Nanobody binding to a DUF2922 domain-containing protein

The target was a DUF2922 domain-containing protein from Eubacteriales, possibly a single domain of it, with this sequence: MAEITKKNLVLTFGTGAGKEVKITIAKPKEGLTSGEISSAMTTIIAANALGEDSLVATKVSAKYVVQQTEAITLA

The binder began as this 117-residue nanobody: QVQLQESGGGLVQAGGSLRLSCKASGISLSSYTTTWYRQAPGKERELVALIYVSGLELTVDSVKGRFTISRDNVQNTVYLEMNNLKPEDTAVYYCNANADKSRSAYWGQGTQVTVSS

The target site comprised a helical face from Glu36 to Ala47, a strand from Ile23 to Ala26, and neighbouring loops. Numbering runs sequentially along each chain and follows no antibody scheme. All structures and outcomes here were computed, and none was checked by experiment.

With phenylalanine in place of Asn98, predicted affinity was higher. In CDR3, the asparagine had only grazed target Thr43 and Ala46. The ring packed against both and against Thr42, probably covering more of the helix's methyl groups. This became the working design.

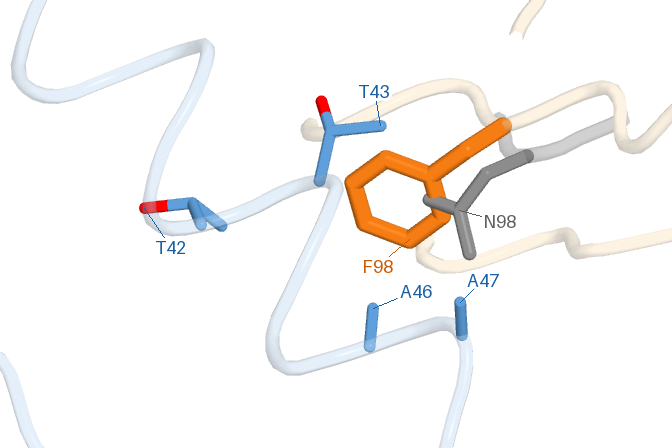
Phenylalanine (orange) in place of Asn98 (gray), with target Thr42, Thr43, Ala46 and Ala47 (blue). Only one of the repeated predictions is pictured each time, with dashes for its possible hydrogen bonds; only those that persist from model to model count as bonds in the text.

Isoleucine in place of Leu58 weakened predicted binding. The CDR2 leucine lay against target Ile25 and Leu32, and the variant could not be placed reliably. Branching nearer the backbone may have suited this hydrophobic patch less well, and leucine stayed.

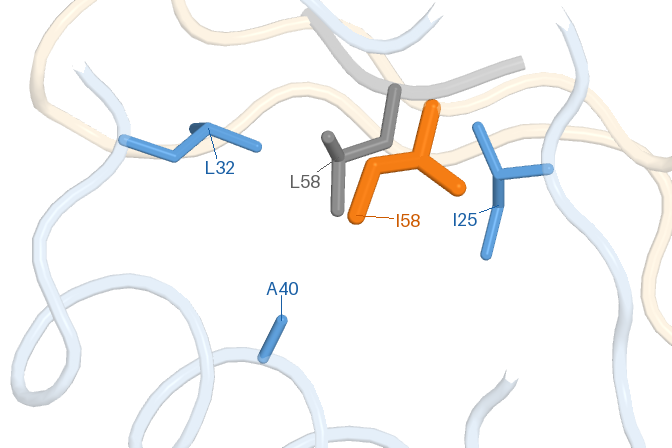
Isoleucine in place of Leu58, with target Ile25, Leu32 and Ala40.

A design with alanine in place of Leu56 and tryptophan in place of Phe98 was predicted to bind far worse and was dropped. Leu56 in CDR2 had rested on target Lys29, Leu32 and Glu36, and Phe98 on the helix. No dependable structure emerged, and neither substitution could be blamed alone.

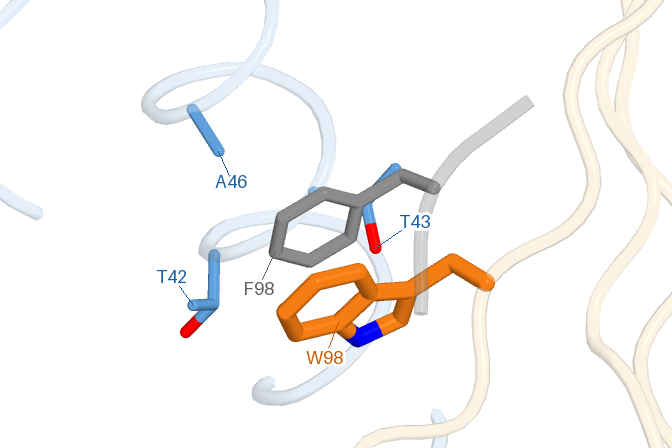
Tryptophan in place of Phe98, with target Thr42, Thr43 and Ala46.

Glutamate in place of Thr59 lowered predicted affinity. The CDR2 threonine had shared a backbone-to-backbone hydrogen bond with target Ala26, whereas glutamate merely brushed Ile25. Looser pairing with the strand was a likely cause, and threonine was retained.

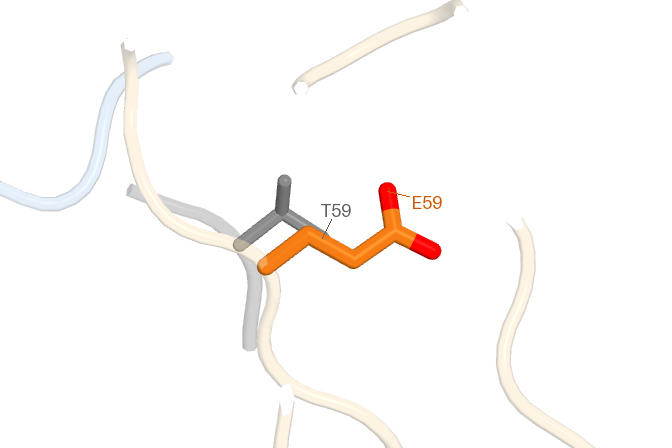
Glutamate in place of Thr59, with no target residue near enough to be drawn.

Predicted binding was weaker with leucine in place of Phe98, so phenylalanine remained. The variant's position on the target was uncertain, but leucine may have offered too little surface to span target Thr42, Thr43 and Ala46 as the ring did.

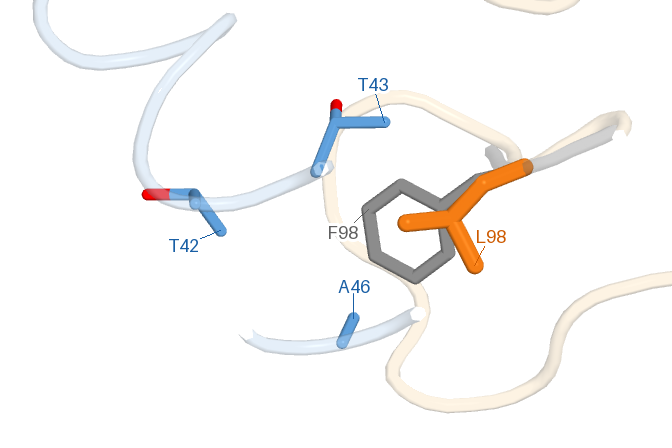
Leucine in place of Phe98, with target Thr42, Thr43 and Ala46.

Glycine in place of Asn96 gave far lower predicted affinity and was discarded. The asparagine had scarcely reached target Ala47, too slight a contact to explain the loss, and the variant had no reliable binding geometry. Glycine may have made the base of CDR3 too flexible.

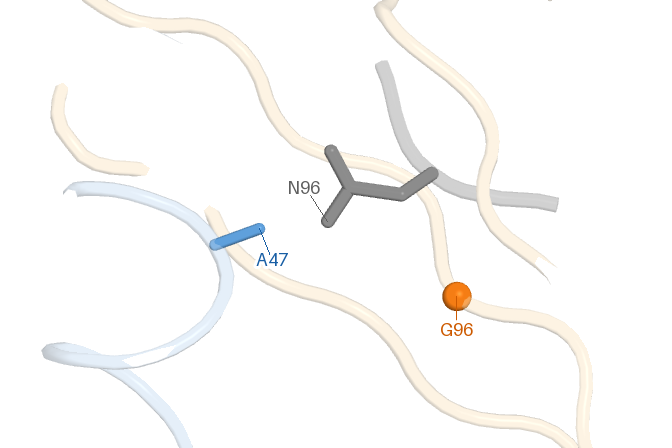
Glycine in place of Asn96, with target Ala47.

With tryptophan in place of Tyr52, the nanobody was predicted to bind worse. The CDR2 tyrosine had packed against target Glu36 and Ala40 and hydrogen-bonded to the Glu36 backbone. Tryptophan kept only the Ala40 contact. Elsewhere, a contact with target Ile44 appeared while others with Leu32, Ala49 and Glu52 vanished, suggesting that the larger ring shifted the binder. Tyrosine stayed.

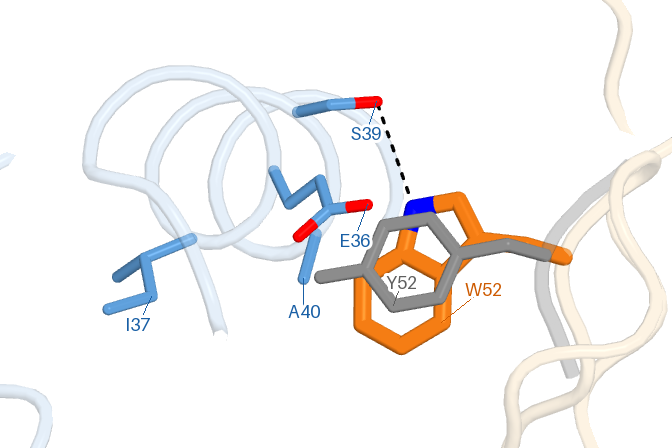
Tryptophan in place of Tyr52, with target Glu36, Ile37, Ser39 and Ala40.

Asparagine in place of Ala105 strengthened predicted binding and joined the working design. The CDR3 alanine had made no consistent contact, while asparagine hydrogen-bonded to the backbone of target Ala46. Carbonyls near a helix's end are often free to accept such a bond, which apparently outweighed the lost packing of binder Asp61 against target Ala26.

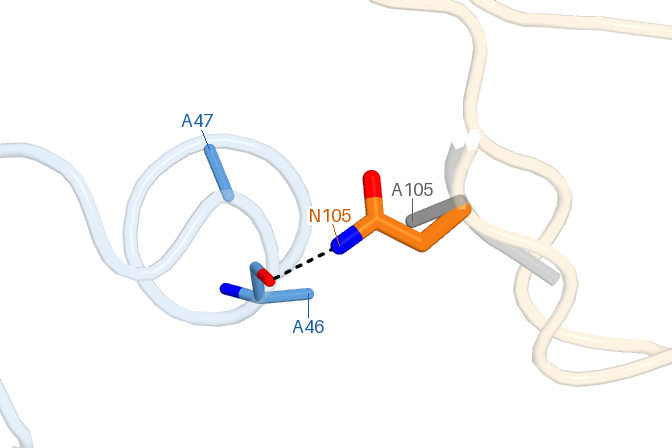
Asparagine in place of Ala105, with target Ala46 and Ala47.

Lysine in place of Asp100 left predicted affinity about the same and was not adopted. Both side chains only skimmed target Thr42, so charge seemed to matter little at this CDR3 position.

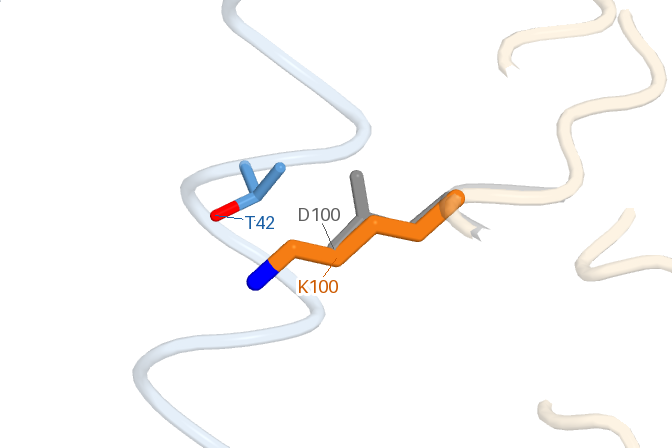
Lysine in place of Asp100, with target Thr42.

Isoleucine in place of Thr33, together with phenylalanine in place of Tyr52, lowered predicted affinity. In CDR1, isoleucine added target Ser39 to the existing Thr43 contact. Phenylalanine reached target Leu32 but, lacking a hydroxyl, lost the bond to the Glu36 backbone. Binder Ser54 gained a hydrogen bond to target Glu36 and binder Glu57 a salt bridge to target Lys29, while binder Leu50 left target Thr43. These mixed changes did not explain the result, and both substitutions were dropped.

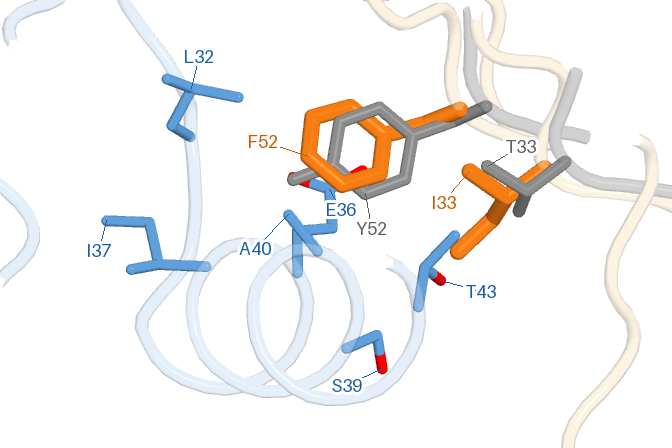
Phenylalanine in place of Tyr52 and isoleucine in place of Thr33, with target Leu32, Glu36, Ser39, Ala40 and Thr43.

Predicted binding was far weaker with histidine in place of Tyr52, which was not kept. The smaller, polar ring traded target Glu36 and Ala40 for packing and a hydrogen bond with Ser39, apparently a poor exchange. Binder Phe98 also lost target Thr42, although binder Leu50 gained target Ile44.

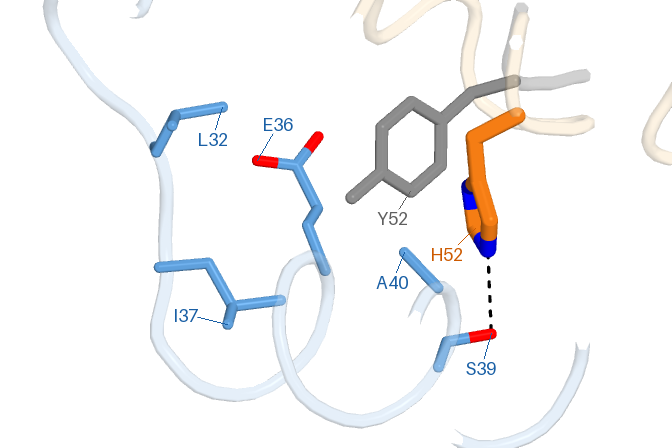
Histidine in place of Tyr52, with target Glu36, Ser39 and Ala40.

Histidine in place of Thr35 made little difference to predicted affinity. Where the CDR1 threonine had hardly met target Thr43, histidine hydrogen-bonded to it and packed against it and Ile44. Losses nearby may have cancelled this gain, as binder Leu50 left target Ala40 and Thr43, and binder Phe98 left target Thr42. Threonine remained.

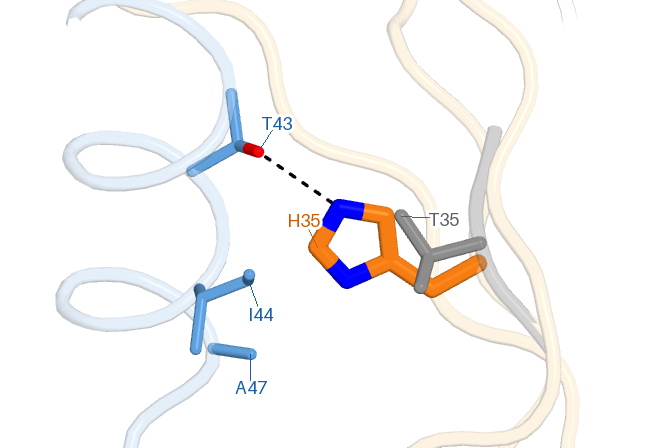
Histidine in place of Thr35, with target Thr43, Ile44 and Ala47.

A design with leucine in place of Tyr52 and threonine in place of Ser54 was predicted to bind better and became the working design. Leucine gave up the backbone hydrogen bond but still packed against target Glu36 and Ala40. Threonine touched and hydrogen-bonded to Glu36, where serine had made no lasting contact, and binder Leu50 moved from target Thr43 to Ile44. The pair may have shared tyrosine's packing and polar roles, though neither was tried alone.

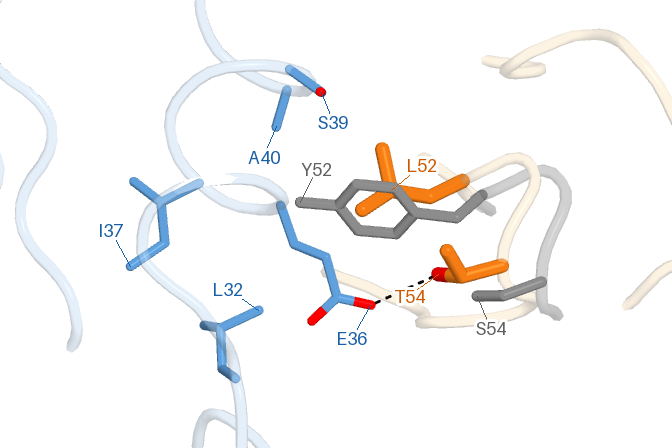
Leucine in place of Tyr52 and threonine in place of Ser54, with target Glu36, Ser39 and Ala40.

Predicted affinity was far lower with isoleucine in place of Leu52 and serine in place of Asn96. Isoleucine held target Glu36 but lost Ala40, and serine lost the faint contact with target Ala47. Poorer helix packing, a less settled CDR3 or both could have been responsible. Neither substitution was kept.

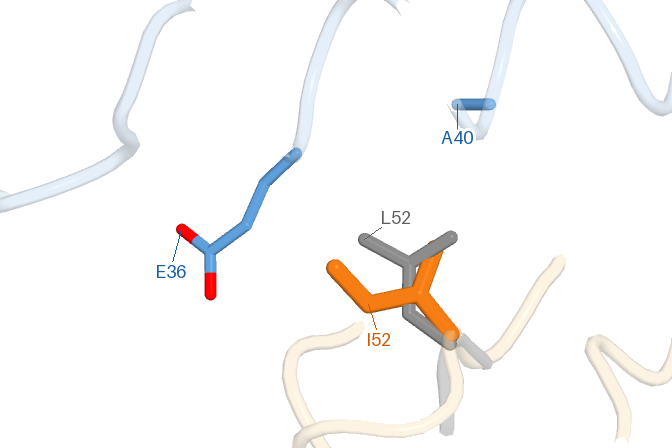
Isoleucine in place of Leu52, with target Glu36 and Ala40.

With glutamate in place of Asp100, predicted binding was essentially unchanged. The longer side chain turned a glancing contact with target Thr42 into packing and hydrogen-bonded to Ser39. Such a bond may have done little more than replace one to water, and aspartate stayed.

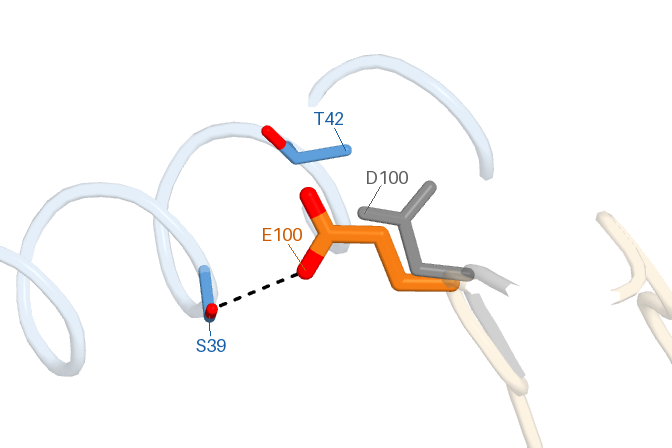
Glutamate in place of Asp100, with target Ser39 and Thr42.

Serine in place of Leu56 raised predicted affinity and was carried forward. Leucine had lain against target Lys29, Leu32 and Glu36. Serine packed only against Lys29 but hydrogen-bonded to both Lys29 and Glu36, and binder Leu52 gained target Ser39. A hydroxyl can both donate and accept hydrogen bonds, so it probably suited these charged neighbours in a way that leucine and alanine could not.

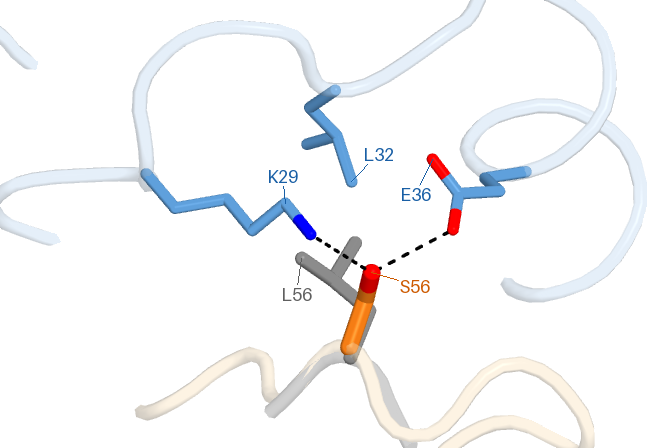
Serine in place of Leu56, with target Lys29, Leu32 and Glu36.

Methionine in place of Thr59 with tryptophan in place of Phe98 gave similar predicted affinity, and the working design stood. Methionine preserved the backbone bond to target Ala26, and tryptophan covered target Thr42, Thr43 and Ala46 as phenylalanine had. Tryptophan could evidently fit here, so its earlier result may have reflected the accompanying alanine or other differences between the designs.

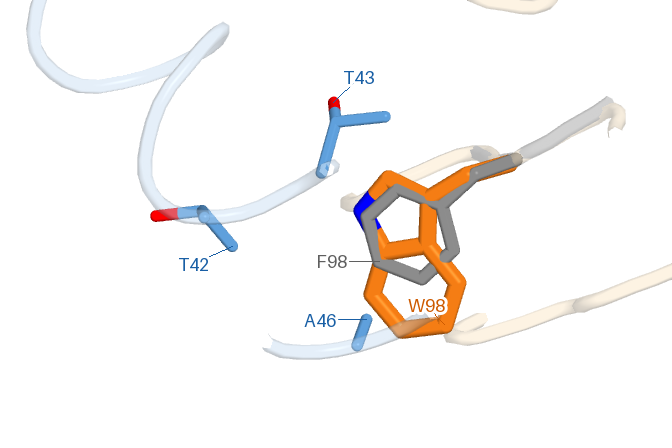
Tryptophan in place of Phe98, with target Thr42, Thr43 and Ala46.

The best design carried Leu52, Thr54, Ser56, Phe98 and Asn105. It was predicted to bind far better than the starting nanobody, with a confidently modelled interface, and had this sequence: QVQLQESGGGLVQAGGSLRLSCKASGISLSSYTTTWYRQAPGKERELVALILVTGSELTVDSVKGRFTISRDNVQNTVYLEMNNLKPEDTAVYYCNAFADKSRSNYWGQGTQVTVSS

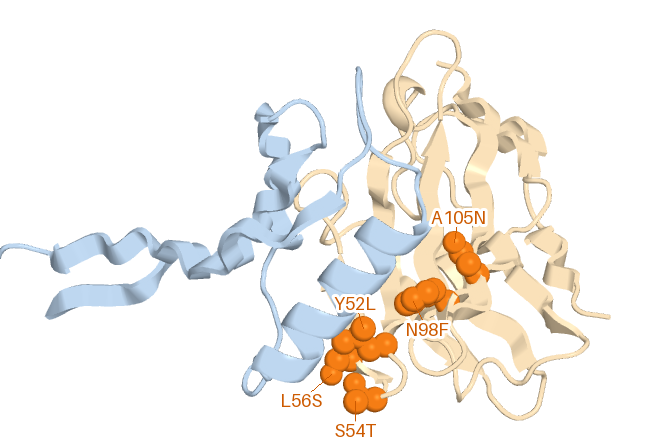
The final complex, with the target pale blue, the binder pale orange and the substituted side chains as orange spheres.

Along the target helix, the predictions favored an aromatic ring at binder position 98 over Thr42, Thr43 and Ala46, and asparagine at binder position 105 to bond with the Ala46 backbone. In CDR2, they favored Leu52 against target Ala40, paired with Thr54 bonding to target Glu36, and a small hydroxyl side chain at position 56 between target Lys29 and Glu36. The target strand was held by binder Leu58 and by backbone bonds from binder positions 59 and 61. Framework Tyr37 and Trp107, never varied, covered target Ala47 and Ala49.

The predictions disfavored histidine or tryptophan at binder position 52, isoleucine at 58, glutamate at 59, glycine at 96 and leucine at 98. Extra hydrogen bonds from positions 35 and 100 brought no predicted gain.